# Minibinder substitutions against a Flavobacterium TonB C-terminal domain-containing protein

Target, a TonB C-terminal domain-containing protein from Flavobacterium: MKKIILFFLLAFTTNSYCQELINDDTIYKLSEVEAKPDFEGGVEKLYKFVASNFLAPEKSGLKGKVIIEFIVEKDGSLTNMKITQDIGYGSAEAVLRVFQKSPKWNPGKKSGQIVRTLFVFPITINNVE

Starting minibinder: SVFAFLKLEVLPDYVKLSPLQETQLYILMNLEIAKARVEREREAAGGKGDEEYKRRLEFIKRKIEELKRIYEELKAQQ

Modelled complex:
Amino acid sequence: MKKIILFFLLAFTTNSYCQELINDDTIYKLSEVEAKPDFEGGVEKLYKFVASNFLAPEKSGLKGKVIIEFIVEKDGSLTNMKITQDIGYGSAEAVLRVFQKSPKWNPGKKSGQIVRTLFVFPITINNVE
Amino acid sequence: SVFAFLKLEVLPDYVKLSPLQETQLYILMNLEIAKARVEREREAAGGKGDEEYKRRLEFIKRKIEELKRIYEELKAQQ
């Protein structure tokens, strides 16, 4: 009787531990990963991608910072795109449009495993017209 | 001419860049933005003013190549 109860308790705890080991929902900050997610070809290619796809708002003298956050998924897709800082005049939409066109990224890694990573990307707009 | 300037700030924990690399990428990015804008304006113009667009694109392309050459020379001095 007591041995049977202990066996079920051990089986129950090991099942919960196994679920935690296979639960891939955790999102890590960049500081928490050992291999950071990156744009294929590195930062230079990322800058060219953004520059080539960014349609600056038609507001003379527009100045400020737009911040986009997104999740780099394990397959490299970008999801849950969110503008956390906007300067108006269609700037948020312009930034969202760029990252909606993004190719897949190389995902982050932690402890030898591919992980979901939160990416925070500030973009400074300075329209000098 | 209508140029928009876009400055991208790379996160400290994403990529560590030297001041030289940051300067190169900043200038390169602004040249690519200018090029993309001229290309879109040229397409929208439907052939009107095409020689002016060609001249602007050639100028920008030359500056891009000059930046790349200068950067490689500066790297070689390190």
């Amino acid at each position: 009787m007591k041995k049977i109860i202990l066996f079920f308790l051990l089986a129950f705890t090991t099942n919960s531990y196994c679920q935690e080991l296979i639960n891939d929902d955790t999102i890590y900050k960049l500081s928490e990963v050992e291999a950071k997610p990156d744009f294929e070809g590195g930062v230079e290619k990322l800058y060219k991608f953004v520059a080539s796809n960014f349609l600056a708002p038609e507001k003379s003298g527009l100045k400020g910072k737009v911040i986009i956050e997104f999740i780099v998924e394990k397959d490299g897709s970008l999801t849950n795109m969110k503008i956390t800082q906007d300067i108006g005049y269609g700037s948020a939409e312009a930034v969202l449009r760029v990252f909606q066109k993004s190719p897949k990224w190389n995902p982050g890694k932690k402890s030898g495993q591919i992980v979901r990573t939160l990416f925070v990307f500030p973009i400074t707009i300075n329209n000098v017209e | 001419s209508v140029f928009a300037f876009l400055k991208l700030e790379v996160l400290p924990d994403y990529v560590k860049l030297s001041p030289l690399q940051e300067t190169q990428l900043y200038i390169l990015m602004n040249l690519e933005i200018a090029k993309a804008r001229v290309e879109r304006e040229r397409e929208a113009a439907g052939g009107k003013g095409d020689e002016e667009y060609k001249r602007r694109l050639e100028f920008i392309k030359r500056k891009i190549e000059e930046l790349k050459r200068i950067y490689e020379e500066l790297k070689a001095q390190q």

All structures and outcomes here were computed predictions, not laboratory measurements.

1. The model estimated that M29W diminished binding. In the binder's first helix, M29 had rested against target Y47 and V50, whereas the mutant could not be placed reliably. The rigid indole was probably too bulky for a space that suited flexible methionine. M29 was kept.

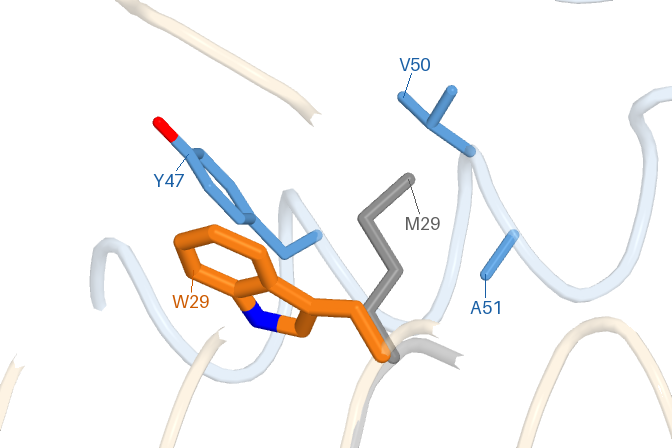
M29W beside target Y47, V50 and A51, with the old side chain gray, the new one orange and target residues blue. Dashes in these pictures mark polar contacts in a single prediction; the description keeps to bonds found in a majority of the models.

2. The call for Y14E was that predicted binding went down. Binder loop residue Y14 had touched target D38, V43, L46 and F119 and hydrogen-bonded to the F39 backbone. The mutant's position was uncertain, but losing the ring and bringing an acid near D38 were both plausible costs. Y14 stayed.

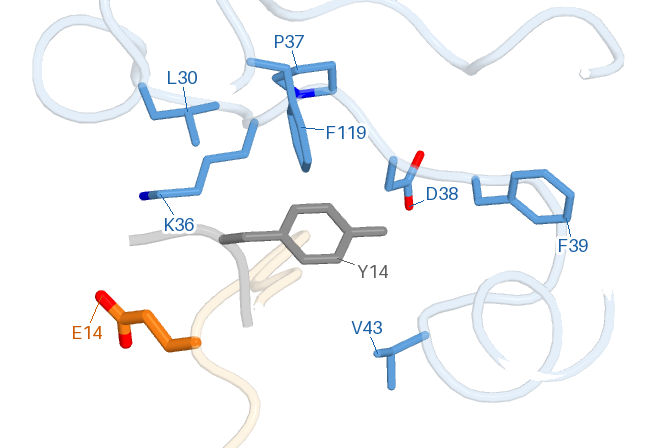
Y14E overlaid on the earlier pose, near target D38, F39, V43 and F119.

3. The bottom line on L8W was poorer predicted binding. On the binder's strand, L8 had nestled among target Y47, V50, F121 and I123, with its backbone hydrogen-bonded to Y47. No dependable arrangement emerged for tryptophan, which may have overfilled this hydrophobic pocket, and it was dropped.

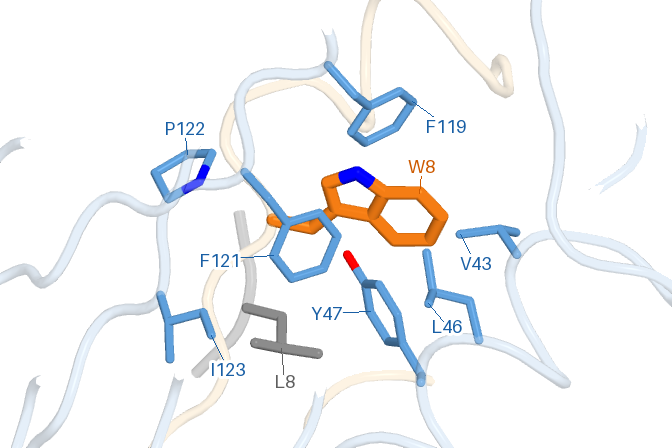
L8W overlaid on the earlier pose, among target Y47, F121 and I123.

4. The binder was altered by L8R, and its modelled grip loosened. This mutant also lacked a well-defined placement. Arginine would have brought a charge into the largely nonpolar pocket that leucine had filled, probably at a cost in lost hydration. The starting sequence remained the best design so far.

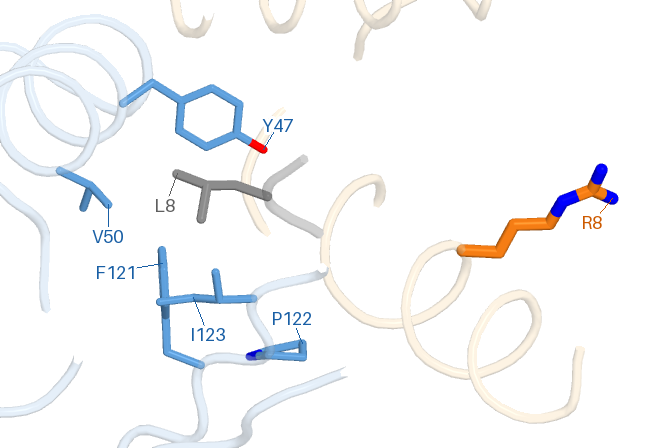
L8R overlaid on the earlier pose, among target Y47, V50, F121 and I123.

5. Following I33L, the binder was predicted to bind far more tightly. In the first helix, I33 had touched target A51, while leucine reached F54 as well. Moving the branch away from the backbone may have improved the fit. Binder D13 also gained contact with target L30 and S31, and binder Y14 a hydrogen bond to target D38. I33L was carried forward.

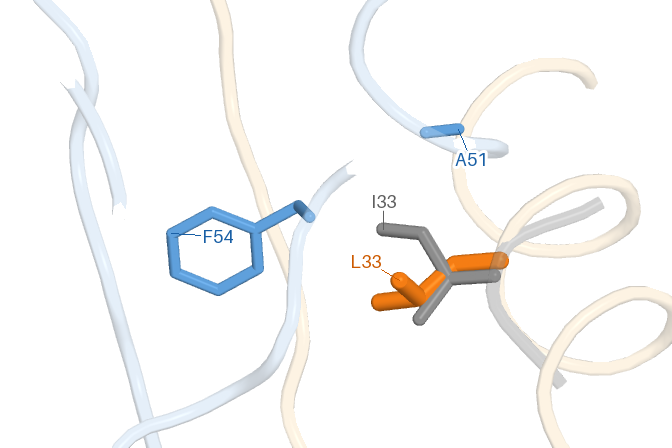
I33L beside target A51 and F54.

6. The model estimated that E9Y with E32D greatly diminished binding. Binder strand residue E9 had formed a salt bridge with target K65 and paired its backbone with P122, while E32 in the first helix had lain against target K48. The double mutant could not be positioned with confidence, and neither substitution could be blamed alone. Both were discarded.

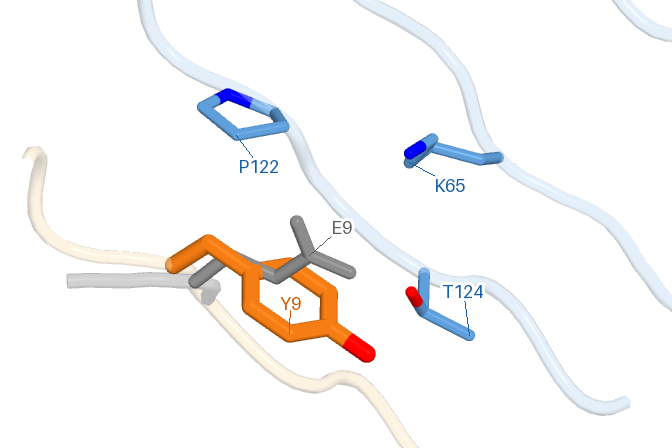
E9Y near target K65, P122 and T124.

7. The call for F3Y with Q24Y was that predicted binding rose sharply. On the binder's strand, Y3 kept the backbone hydrogen bond to target V128 but lost the packing against it. In the first helix, Q24 had lacked a stable partner, whereas Y24 lay against target E44 and hydrogen-bonded to it. Binder L25 and L28 gained contacts with target V43 and E44 respectively, while binder V15 lost V43 and binder Y71 lost E44. Y24 offered a plausible explanation, but its effect was not isolated. Both substitutions were kept.

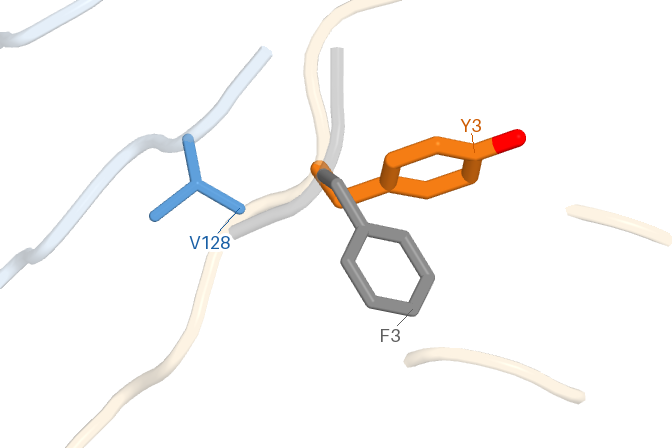
F3Y beside target V128.

8. The bottom line on F5L with E9N was essentially unaffected binding in the prediction. Both strand positions kept their backbone hydrogen bonds, but binder L5 lost contact with target V128. Binder N9 gave up the salt bridge to target K65 and gained hydrogen bonds to T124, which may have compensated. Neither substitution was adopted.

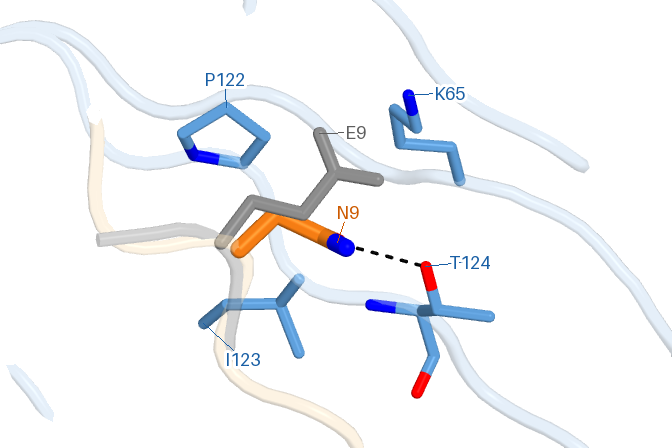
E9N near target K65, P122 and T124.

9. The binder was altered by E32R, and its computed grip loosened greatly. This helix position left target K48 and instead touched and hydrogen-bonded to S52. Binder L8 lost target V50, and binder A36 lost target S52. A positive side chain was probably unwelcome beside the lysine and may have disturbed nearby packing. E32 stayed.

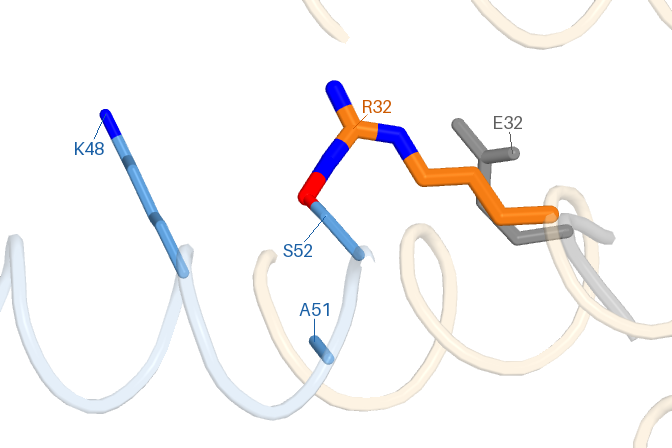
E32R near target K48, A51 and S52, with the old binder overlaid on the new pose.

10. Following L8F, the binder was expected to bind less tightly than the best design so far. Phenylalanine still contacted target Y47, V50, F121 and I123, but the backbone hydrogen bond to Y47 disappeared. The larger ring may have nudged the strand out of position, so leucine was retained.

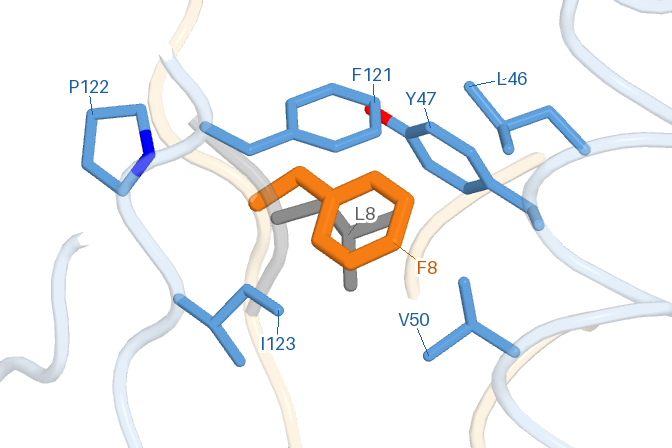
L8F among target Y47, V50, F121 and I123.

11. The model estimated that K68Q left binding about the same. In the binder's second helix, lysine had only grazed target E44, and glutamine merely brushed E44 and K48. Such marginal contact suggested that the charge here mattered little. The substitution was not kept.

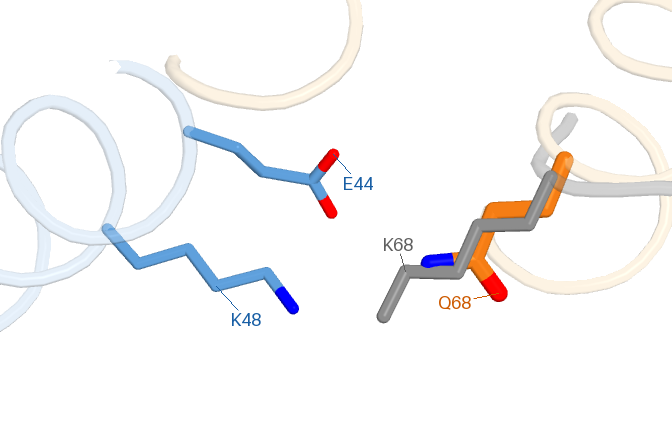
K68Q near target E44 and K48.

12. The call for L11E was that predicted binding went up. Binder loop residue L11 had packed against target V120 and P122, which glutamate scarcely reached. Nearby, binder E9 gained a hydrogen bond to target T124. A small adjustment of the strand may have helped, though the contacts did not clearly explain the gain. This mutant became the best design so far.

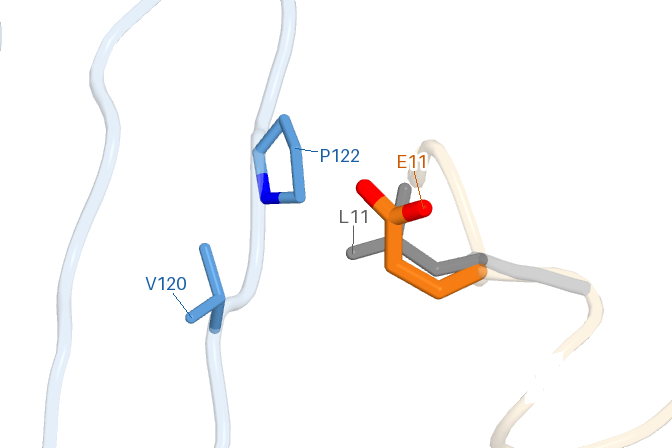
L11E beside target V120 and P122.

13. The bottom line on F5I was no appreciable change in predicted binding. Like phenylalanine, isoleucine on the binder's strand paired its backbone with target N126 and leaned on V128. An aromatic ring therefore seemed unnecessary here, but F5 remained in place.

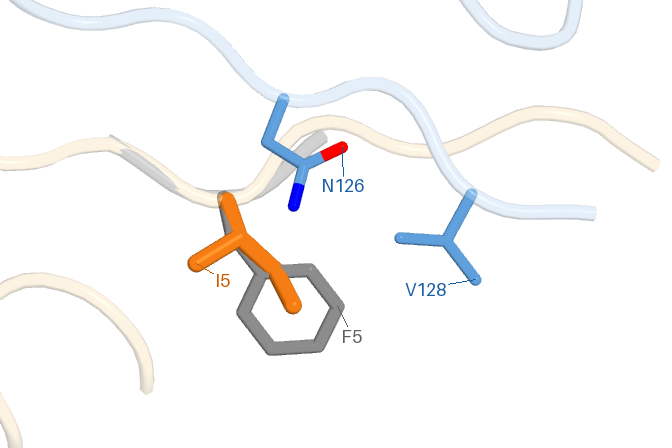
F5I beside target N126 and V128.

14. The binder was altered by E9I, and its modelled grip became much looser. Isoleucine preserved the backbone pairing and packing with target P122 but lost both the K65 salt bridge and the T124 hydrogen bond. Unlike asparagine in the earlier double mutant, it offered no polar group in exchange, which likely explained the difference. E9 was retained.

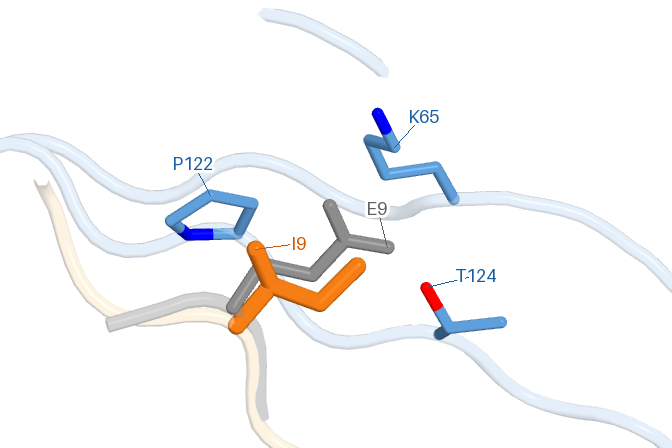
E9I near target K65, P122 and T124.

15. Following Y14M, the binder was predicted to bind far less tightly. In the binder's loop, methionine kept contact with target F119 and reached L30, but lost the packing against D38 and L46 and the hydrogen bond to D38. Binder E11 gained target V120, while binder V2 lost target S60. Hydrophobicity alone apparently could not replace tyrosine's ring and hydroxyl, and Y14 stayed.

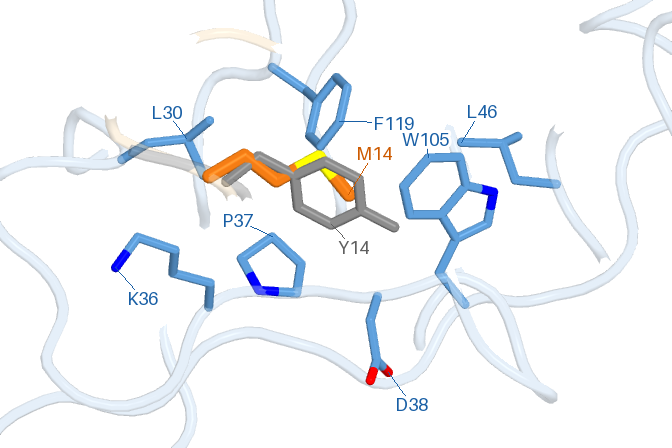
Y14M among target L30, D38, L46 and F119.

16. The model estimated that L8I left binding roughly unchanged. Isoleucine kept leucine's pocket contacts and the backbone hydrogen bond to target Y47. Binder L6 gained target I123, while binder E9 lost its packing against target P122 and its hydrogen bonds with P122 and T124. The pocket seemed to accept an aliphatic side chain of equal size, though why the neighboring losses cost so little was unclear. L8 was kept.

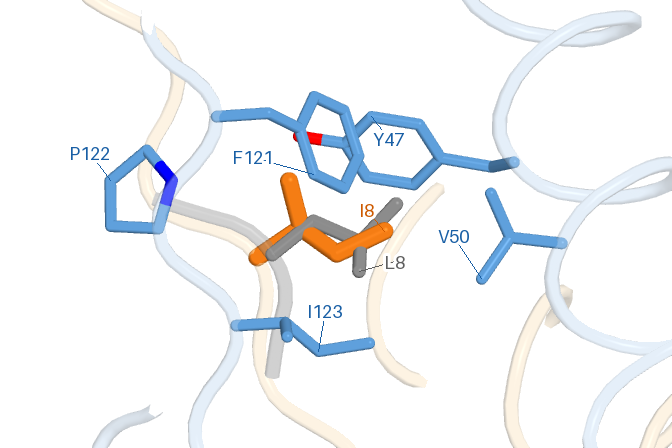
L8I among target Y47, V50, F121 and I123.

The best design overall carried F3Y, L11E, Q24Y and I33L. It ranked far above the start in predicted binding, and its interface was modelled with confidence.

Final sequence: SVYAFLKLEVEPDYVKLSPLQETYLYILMNLELAKARVEREREAAGGKGDEEYKRRLEFIKRKIEELKRIYEELKAQQ

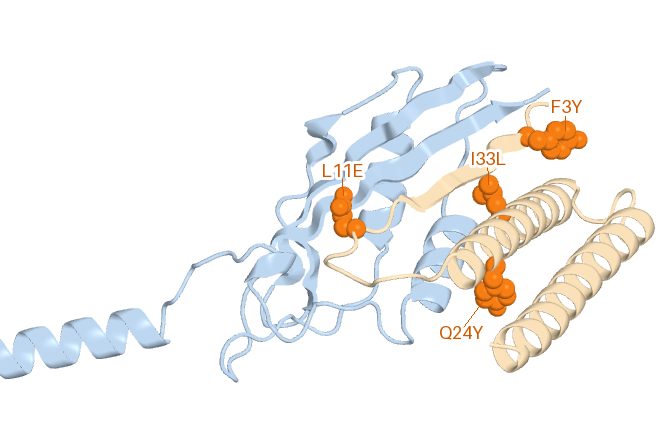
The final complex, with the target pale blue, the binder pale orange and side chains that differ from the start as orange spheres.

The predictions favored a binder strand whose positions 3, 5, 7 and 9 paired with the target backbone from V128 to P122. Binder position 8 needed a medium aliphatic side chain, leucine or isoleucine, for the pocket of target Y47, V50, F121 and I123. Position 9 appeared to need a polar group able to reach target K65 or T124. In the binder's loop, tyrosine was preferred at 14, and glutamate outranked leucine at 11.

Along the binder's first helix, the predictions favored methionine at 29 against target Y47, glutamate at 32 beside target K48, and leucine at 33 against target A51 and F54. Tyrosine at 24, facing target E44, was favored in combination with binder Y3. Binder positions 5 and 68 tolerated the substitutions tried. The choices to avoid were aromatic residues or arginine at 8, isoleucine at 9, glutamate or methionine at 14, tryptophan at 29, arginine at 32, and E9Y together with E32D.